Student: How does an antibody grip a helical surface where long, positively charged arginines lie among small hydroxyl groups and patches of hydrocarbon? The target is a BlaI/MecI/CopY family transcriptional regulator from Acetobacteraceae, and the binder is an antibody Fv.

Target: MEPTIGRQELALLQDIEEHDPATVGEVFSRFGRTQSIARSTVLTMMERLRAKGYLTRTRRGHAYQYAVVTRTADARRSSIAQFVERTLGGSIAPLCAFMAERGSITPDERASLEELLRHLDDGTGEKE

Starting binder: VH: EVQLLESGGGLVQPGGSLRLSCAASGFTFSSYDMSWVRQAPGKGLEWVSAILSVGGSTYYADSVKGRFTISRDNSKNTLYLQMNSLRAEDTAVYYCARTIGLHLFVGDLWGRGTLVTVSS VL: QSVLTQPPSVSAAPGQKVTISCSGSSSNIEDFDVSWYQQLPGTAPKLLIYDNNKRPSGIPDRFSGSKSGTSATLGITGLQTGDEADYYCGTQDDSEIREVFGGGTKLTVL

This is the structural model for those sequences.
């Protein structure tokens, strides 16, 4: 099971996914400049994503190129599924109770939950 | 206090082996990338090896690839360097270093070093 | 062998200012951030500067760093006799994942 990743790592993964494959220099020019992140920090983040299994690295000429193994959307769904199993005990009932108490959800929250439910529903169609 | 303490240095013949240890205290060892940097007597600094806090990825200088192995045991707050097929040019003080922030190699905390002498 | 070039030595009187240069290439200093280390006689290195110009906590502002093109500079103002040490620059190289150091500069405070 792949380690989960945080918000900044997800954003970096998304940038690489959109420009796959990419060198550290290319990612730095796009992502690093936008986020005010040093080039050495971009290298370290990409190496950490690779160590976590989200990127592969191939030497092409004088530079390493990185390619996405796990798409950002899939990484997000995996994190939600893991949360449901490990923290909620395999039931969304506690989450539903919390959301009912809260009274609203954001469009992004709705999309994530719908993606998770859609994924899980595809696996349960045989029981009827 | 926050500190790193190297041990395991000594005198060894060419072709021999040594295992260095670096004991960490006063900080969350498992959250930090770690490295080894060496300094031959009267010479400058030479980076040797690094290991990530996650995933176990390791990095080596060309001069030591295939001979040295960096590892860590987070449950013991200890960094290791297994040195095999030692050569005279490996004679140096070996420093263990903790990296600063999200920097793979930049050491903000250093041990006092342990001397390795490779001589016949 | 050192891929970054530093002068072997520099000297200045107490209270004066000194700069220490570090020359590299487009594959290291130009593209990567520079760090600087102080090594007092008989001690381990200490980080003075990272990310070209940032000081870790506890480093006084009389130490400064800058980078231009393939060259980096450590500046030290208000020199003290306790600043007598060896100084090393360091950076990364995107063609290989590694750290490289300069050969070191011995600062003598006269």
């Amino acid at each position: 099971m792949e380690p989960t990743i945080g918000r900044q790592e997800l954003a970096l993964l998304q940038d690489i996914e959109e420009h796959d494959p990419a060198t550290v220099g290319e990612v730095f020019s796009r992502f690093g400049r936008t986020q005010s992140i040093a080039r050495s920090t971009v290298l370290t983040m990409m190496e950490r994503l690779r160590a976590k299994g989200y990127l592969t690295r191939t030497r092409r000429g004088h530079a390493y190129q990185y390619a996405v193994v796990t798409r950002t959307a899939d990484a997000r769904r995996s994190s939600i599924a893991q949360f449901v199993e490990r923290t909620l005990g395999g039931s969304i009932a506690p989450l539903c109770a919390f959301m009912a108490e809260r009274g609203s959800i954001t469009p992004d929250e709705r999309a994530s939950l719908e993606e998770l439910l859609r994924h899980l529903d595809d696996g349960t169609g045989e029981k009827e | 206090e926050v500190q790193l303490l190297e041990s395991g240095g000594g005198l060894v013949q060419p072709g021999g082996s040594l295992r260095l240890s670096c004991a960490a205290s006063g900080f969350t060892f498992s959250s930090y990338d770690m490295s080894w940097v060496r300094q031959a007597p009267g010479k400058g600094l030479e980076w040797v090896s690094a290991i990530l806090s996650v995933g176990g990825s390791t990095y080596y200088a060309d001069s030591v690839k295939g001979r040295f192995t960096i590892s860590r045991d987070n449950s013991k707050n200890t960094l290791y360097l297994q040195m095999n097929s030692l050569r005279a040019e490996d004679t140096a003080v070996y420093y263990c270093a903790r990296t600063i922030g999200l920097h793979l190699f930049v050491g903000d905390l250093w041990g006092r070093g342990t001397l390795v002498t490779v001589s016949s | 062998q050192s891929v970054l070039t530093q002068p072997p030595s520099v000297s200045a009187a107490p209270g004066q200012k000194v700069t220490i240069s570090c020359s590299g290439s487009s594959s290291n200093i130009e593209d990567f951030d520079v760090s600087w280390y102080q090594q007092l006689p008989g001690t381990a290195p200490k980080l003075l500067i990272y990310d070209n110009n940032k000081r870790p906590s506890g480093i006084p502002d009389r130490f400064s760093g800058s980078k231009s093109g393939t060259s980096a500079t450590l500046g030290i103002t208000g020199l003290q006799t306790g600043d007598e040490a060896d100084y090393y620059c360091g950076t990364q190289d995107d063609s290989e994942i590694r750290e490289v150091f300069g050969g070191g500069t011995k600062l003598t405070v006269l």

Tutor: It has to match charges while fitting the surface between them. All structures here are computed, and every verdict on binding is a prediction drawn from a modeled interface. H: and L: mark the binder's heavy and light chains, each numbered sequentially, and unprefixed residues belong to the target.

Student: In the first round, are H:S57R and H:L102Y likely to hurt binding?

Tutor: Yes, badly, and the model finds no reliable pose. H:Ser57 in CDR-H2 grazes Arg50 and Ala51, while H:Leu102 in CDR-H3 rests on Thr41 and hydrogen-bonds to Thr44 through its backbone. Arginine may repel Arg50, or tyrosine may crowd the helix.

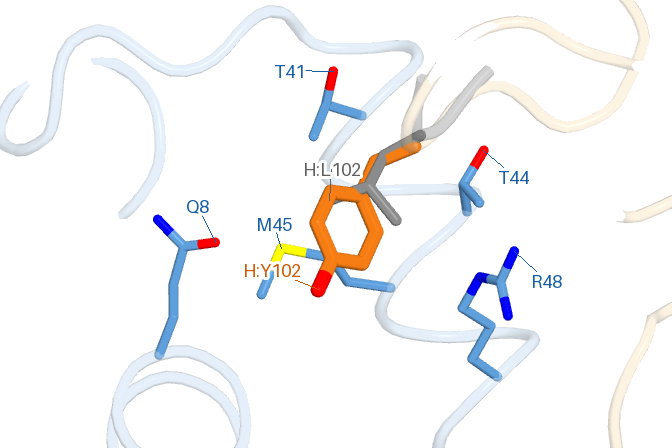
H:L102Y near Thr41, Thr44 and Arg48, with the old side chain gray, the new one orange and target residues blue. The close-ups each come from a single predicted structure, whose polar contacts are dashed; the text counts only contacts that most of the models share.

Student: With H:Y59V, L:F32E and L:Q92W, is binding tighter or looser?

Tutor: Far looser, by prediction, with no dependable placement. Valine cannot replace the hydrogen bond from H:Tyr59 to Glu47. Glutamate removes the L:Phe32 ring lying against Arg39, and tryptophan adds bulk where L:Gln92 skims Ser40 and Leu43. Any could be responsible.

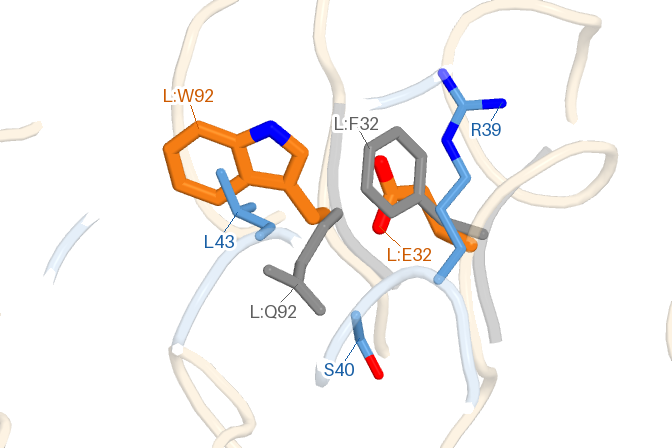
L:F32E and L:Q92W near Arg39, Ser40 and Leu43, laid onto the earlier design's pose.

Student: Which way does binding move with H:S53L, L:F32M and L:D94Y?

Tutor: Downward, in the model. H:Ser53 loses its hydrogen bond to Arg48, and L:Asp94 in CDR-L3 trades a salt bridge with Arg39 for tyrosine contact with Ala63. L:Met32 reaches both Arg39 and Leu43, and L:Glu96 pairs with Arg59, but apparently these gains fall short.

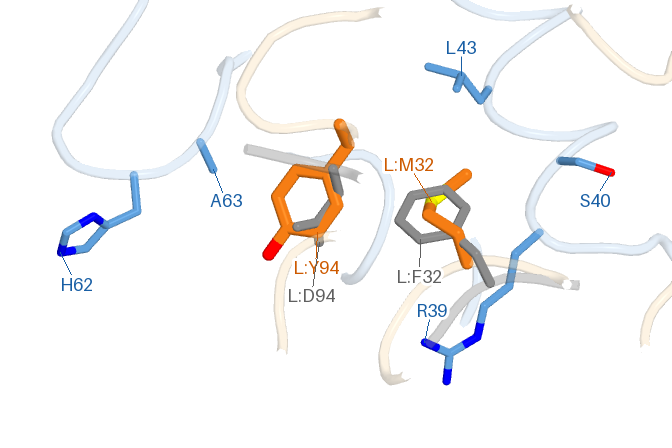
L:F32M and L:D94Y near Arg39, Leu43 and Ala63.

Student: Do H:V54T and H:S57F make a better binder?

Tutor: No, a much worse one is predicted, without a trustworthy pose. H:Val54 leans on Arg48 and Lys52. Threonine makes that contact more polar, while phenylalanine may be too large beside Arg50 and Ala51.

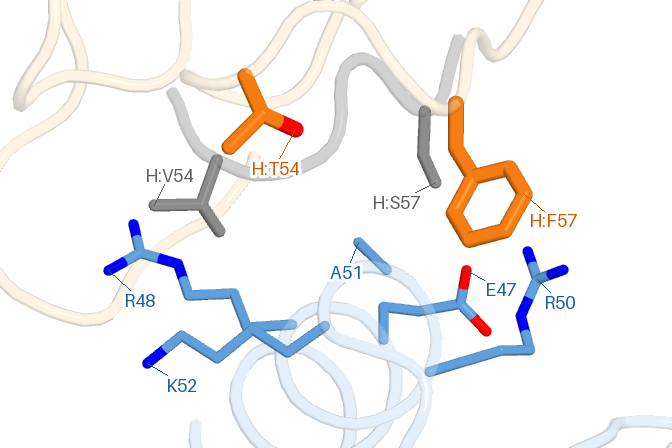
H:V54T and H:S57F near Arg48, Arg50, Ala51 and Lys52.

Student: Weaker or stronger with H:S57D, H:Y59H and H:L104V?

Tutor: Much weaker, the model says, and the placement is uncertain. Aspartate looks suited to Arg50, but histidine may not reach Glu47 as H:Tyr59 does. Valine's branching could also disturb the backbone hydrogen bond from H:Leu104 to Thr44.

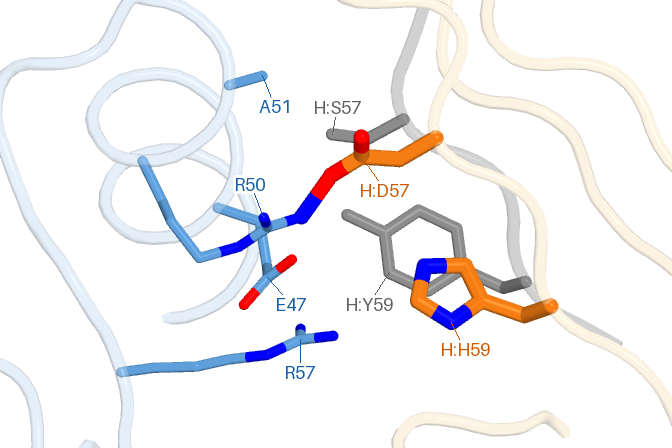
H:S57D and H:Y59H near Glu47, Arg50 and Arg57.

Student: Should H:G55Y and H:L104T harm the interaction?

Tutor: Yes, severely, with no convincing pose predicted. H:Gly55 sits just off Ala51, perhaps without room for a ring. Threonine, like valine, branches close to the backbone at H:104, which may interfere with the bond to Thr44.

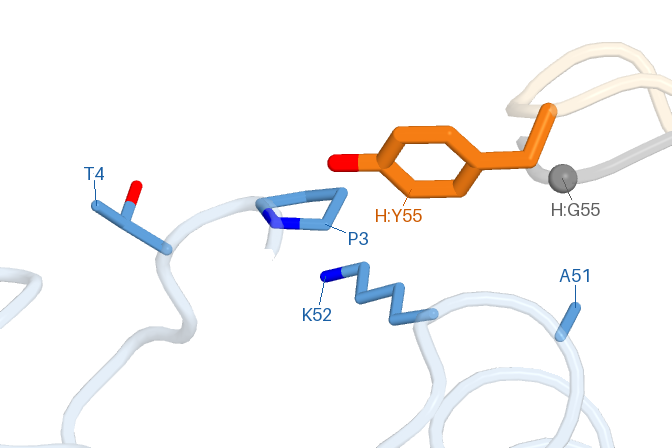
H:G55Y near Ala51 and Lys52.

Student: Do H:S53G and L:I97V tighten or loosen binding against the running best?

Tutor: They are predicted to loosen it. Glycine lacks the hydroxyl that bonds to Arg48, and H:Val54 slips off that arginine too. L:Ile97 in CDR-L3 covers Glu47, Arg57 and Tyr64, whereas the shorter valine reaches only Glu47. The starting design remains the running best.

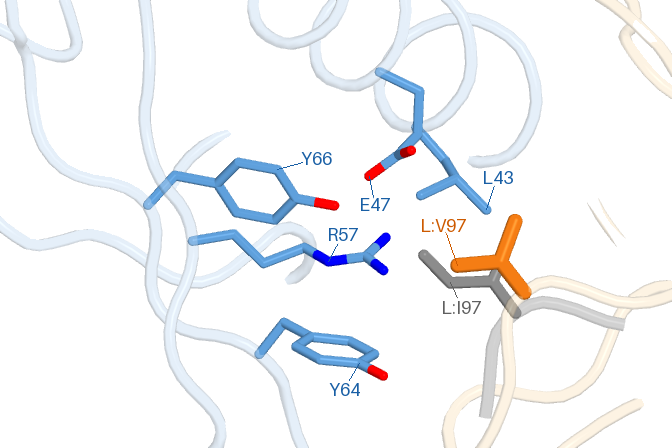
L:I97V near Glu47, Arg57 and Tyr64.

Student: Where does binding go with H:V54H and L:I97L?

Tutor: Upward, by prediction, and both substitutions enter the running best. L:Leu97 keeps all three of isoleucine's partners, while H:His54 gives up valine's contacts and makes no lasting ones. Elsewhere, H:Ser57 bonds to Arg50, the H:Leu102 backbone bonds to Thr41, and L:Asp51 meets Ala38, though L:Asp31 stops resting on Arg39. The gain may come from the whole interface settling differently.

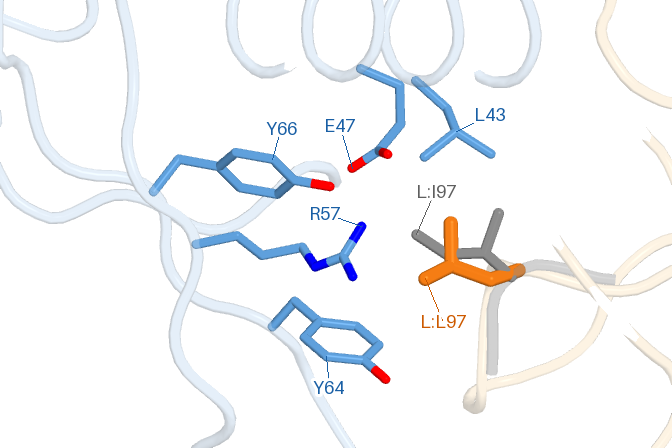
L:I97L near Glu47, Arg57 and Tyr64.

Student: Is the binder better with L:E96Y and L:L97N?

Tutor: No, it is predicted to be far worse and cannot be placed reliably. L:Glu96 forms a salt bridge with Arg39 in the running best, and tyrosine removes that charge. Asparagine puts a polar amide where leucine lies against Tyr64 and the carbon chains of Glu47 and Arg57.

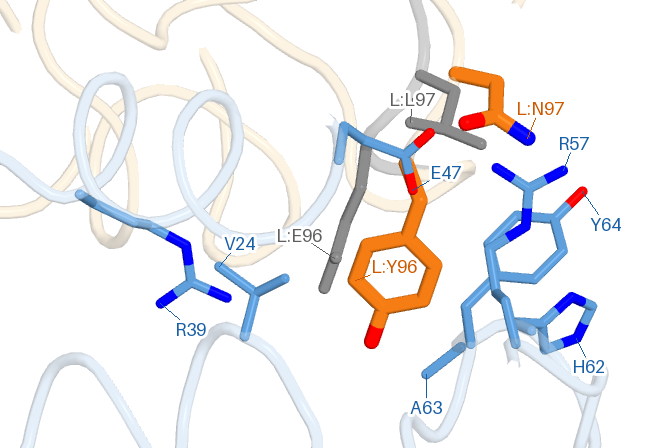
L:E96Y and L:L97N near Arg39, Glu47, Arg57 and Tyr64, laid onto the earlier design's pose.

Student: H:H54V with L:Q92Y: weaker or stronger?

Tutor: Far weaker in the prediction, with no credible pose. Valine merely restores the starting residue, so suspicion leans toward tyrosine crowding Ser40 and Leu43. Tryptophan at L:92 accompanies a similar collapse, though neither ring appears alone.

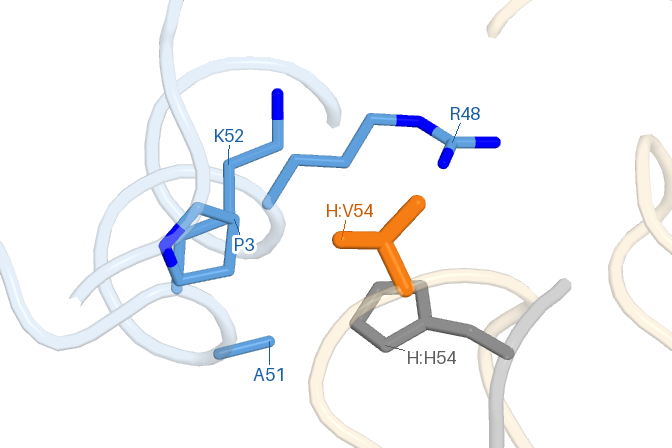
H:H54V near Arg48, Ala51 and Lys52.

Student: Are H:I100A, H:L102G and L:L97I likely to hurt?

Tutor: Yes, a large loss is predicted. H:Gly102 keeps the backbone bond to Thr41 but loses the one to Thr44, along with leucine's packing on Thr41 and Arg48. L:Asp33 loses its bonds to the Arg39 and Ser40 backbone, although L:Asp31 pairs with Arg39. L:Ile97 keeps the same partners. Neither residue at H:100 holds the target, so any effect there is probably indirect.

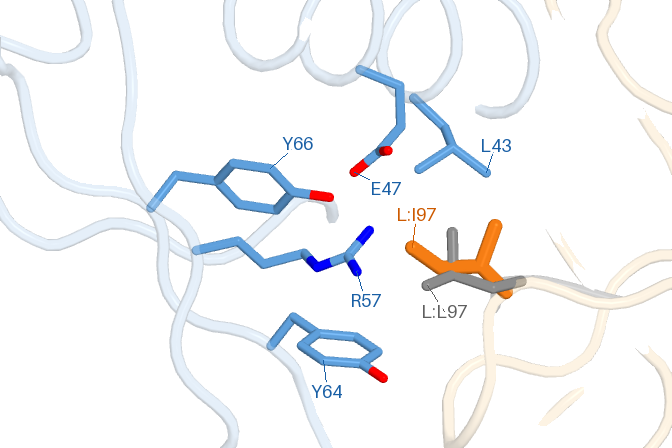
L:L97I near Glu47, Arg57 and Tyr64.

Student: Is binding tighter or looser with H:G56R, H:L102F and L:L97M?

Tutor: Much looser, as modeled, and no pose is convincing. Arginine adds bulk and positive charge where H:Gly56 brushes Ala51. Phenylalanine again brings a ring close to Thr41, and methionine changes the shape facing Tyr64. Their effects cannot be separated.

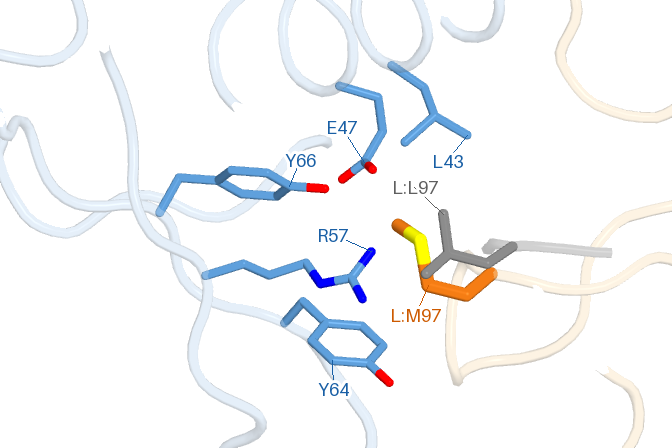
L:L97M near Glu47, Arg57 and Tyr64.

Student: Which direction does binding take with H:S57A, H:L102D and L:F32L?

Tutor: Upward in the model, so all three join the running best. H:Asp102 keeps both threonine backbone bonds and still rests on Thr41, and L:Leu32 stays against Arg39. H:Ala57 gives up the bond to Arg50, and H:Leu52 and L:Asp51 lose their packing. In exchange, H:His103 meets Ser40, H:Leu104 meets Leu43, and L:Asp31 forms a salt bridge with Arg33. Smaller side chains may let the loops sit closer, and added negative charge plausibly suits this basic surface.

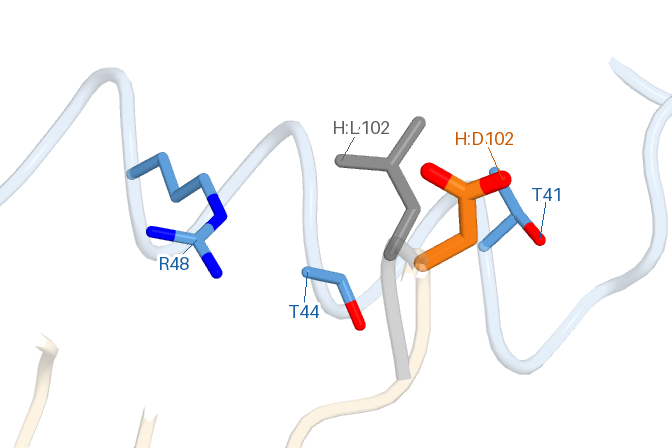
H:L102D near Thr41, Thr44 and Arg48.

Student: Do L:D94L and L:L97I improve the binder?

Tutor: No, the prediction is far worse. L:Asp94 pairs with Arg39 and touches Val24 and Leu43, but leucine keeps only Val24. L:Ile97 retains its partners, yet H:Asp102 releases Thr41 and H:His103 leaves Ser40. The salt bridge may help position the whole interface.

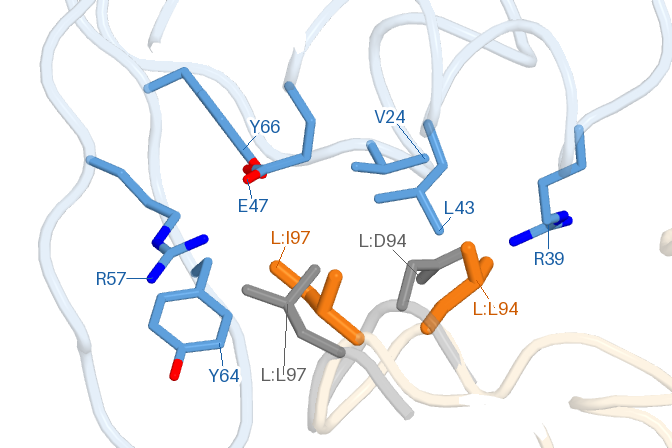
L:D94L and L:L97I near Val24, Arg39, Leu43 and Tyr64.

Student: Weaker or stronger with H:D102G and L:D31F?

Tutor: Neither; predicted binding is about the same, and the running best stands. H:Gly102 keeps backbone bonds to both threonines, including a main-chain pairing with Thr41. L:Phe31 loses the Arg33 salt bridge and only grazes Arg39. Unless the changes offset each other, neither aspartate is essential, and glycine alone is unlikely to explain the earlier loss involving H:Gly102.

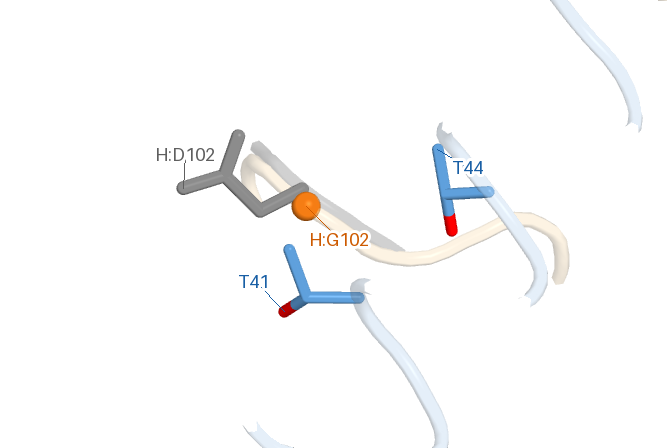
H:D102G near Thr41 and Thr44.

Student: Would H:G56Y, L:L32A and L:L97I damage binding?

Tutor: Yes, they likely weaken it. L:Ala32 no longer reaches Arg39, L:Ile97 loses Glu47, and H:Tyr56 still only skims Ala51. L:Gln92 trades its hydrogen bond to Ser40 for simple contact, and H:His103 leaves that serine.

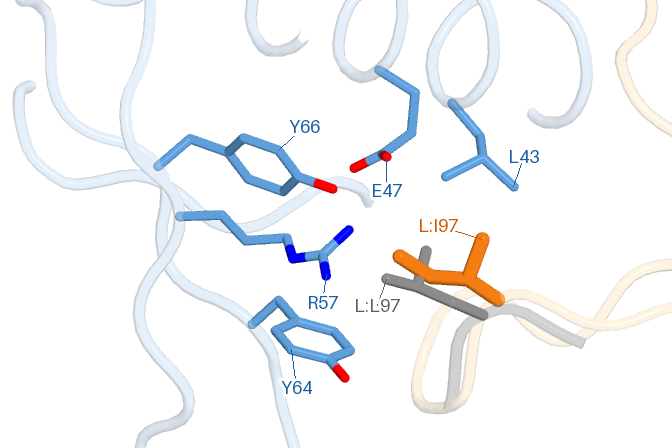
L:L97I near Glu47, Arg57 and Tyr64.

Student: Do L:D33T and L:L97R give tighter or looser binding?

Tutor: Far looser by prediction, with no reliable pose. L:Asp33 in CDR-L1 hydrogen-bonds to the Ser40 side chain and the backbone of Arg39 and Ser40, a network threonine probably cannot reproduce. Arginine at L:97 could pair with Glu47, but it also faces Arg57.

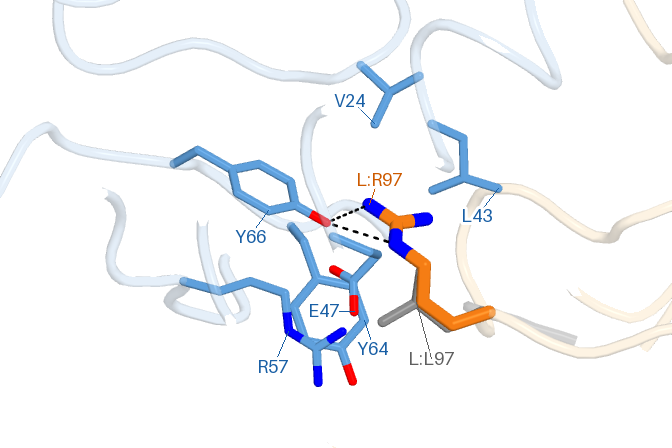
L:L97R near Glu47, Arg57 and Tyr64.

Student: Which design comes out best overall?

Tutor: The one carrying H:V54H, H:S57A, H:L102D, L:F32L and L:I97L. It is predicted to bind far better than the start, with a confidently modeled interface.

Final binder: VH: EVQLLESGGGLVQPGGSLRLSCAASGFTFSSYDMSWVRQAPGKGLEWVSAILSHGGATYYADSVKGRFTISRDNSKNTLYLQMNSLRAEDTAVYYCARTIGDHLFVGDLWGRGTLVTVSS VL: QSVLTQPPSVSAAPGQKVTISCSGSSSNIEDLDVSWYQQLPGTAPKLLIYDNNKRPSGIPDRFSGSKSGTSATLGITGLQTGDEADYYCGTQDDSELREVFGGGTKLTVL

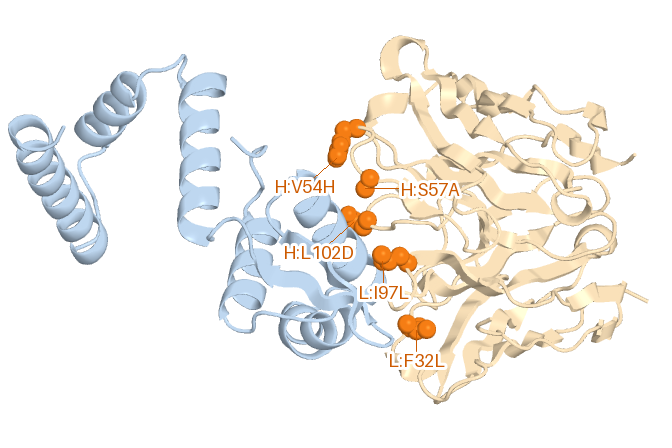
The whole final complex, with the target pale blue, the binder pale orange and side chains that differ from the start as orange spheres.

Student: So what does this target want from a binder?

Tutor: The predictions favor acids placed against its arginines: L:Asp94 at Arg39, H:Asp33 at Arg48 and L:Glu96 at Arg59, while L:Asp31 at Arg33 looks more dispensable. They favor hydrogen bonds from L:Asp33 and L:Gln92 to Ser40, and from H:Tyr59 to Glu47. CDR-H3 holds Thr41 and Thr44 through its backbone, so a small residue can serve at H:102. Leucine suits the packing positions: L:32 against Arg39, H:104 against Leu43 and Glu47, and L:97 against Glu47, Arg57 and Tyr64.

They disfavor rings at H:102, L:92 and H:55 to H:57, added arginines, removing the charge at L:94 or the hydroxyl at H:53, and shortened or polar side chains at the packing positions. Because every round combines substitutions, each preference for a single position remains an inference.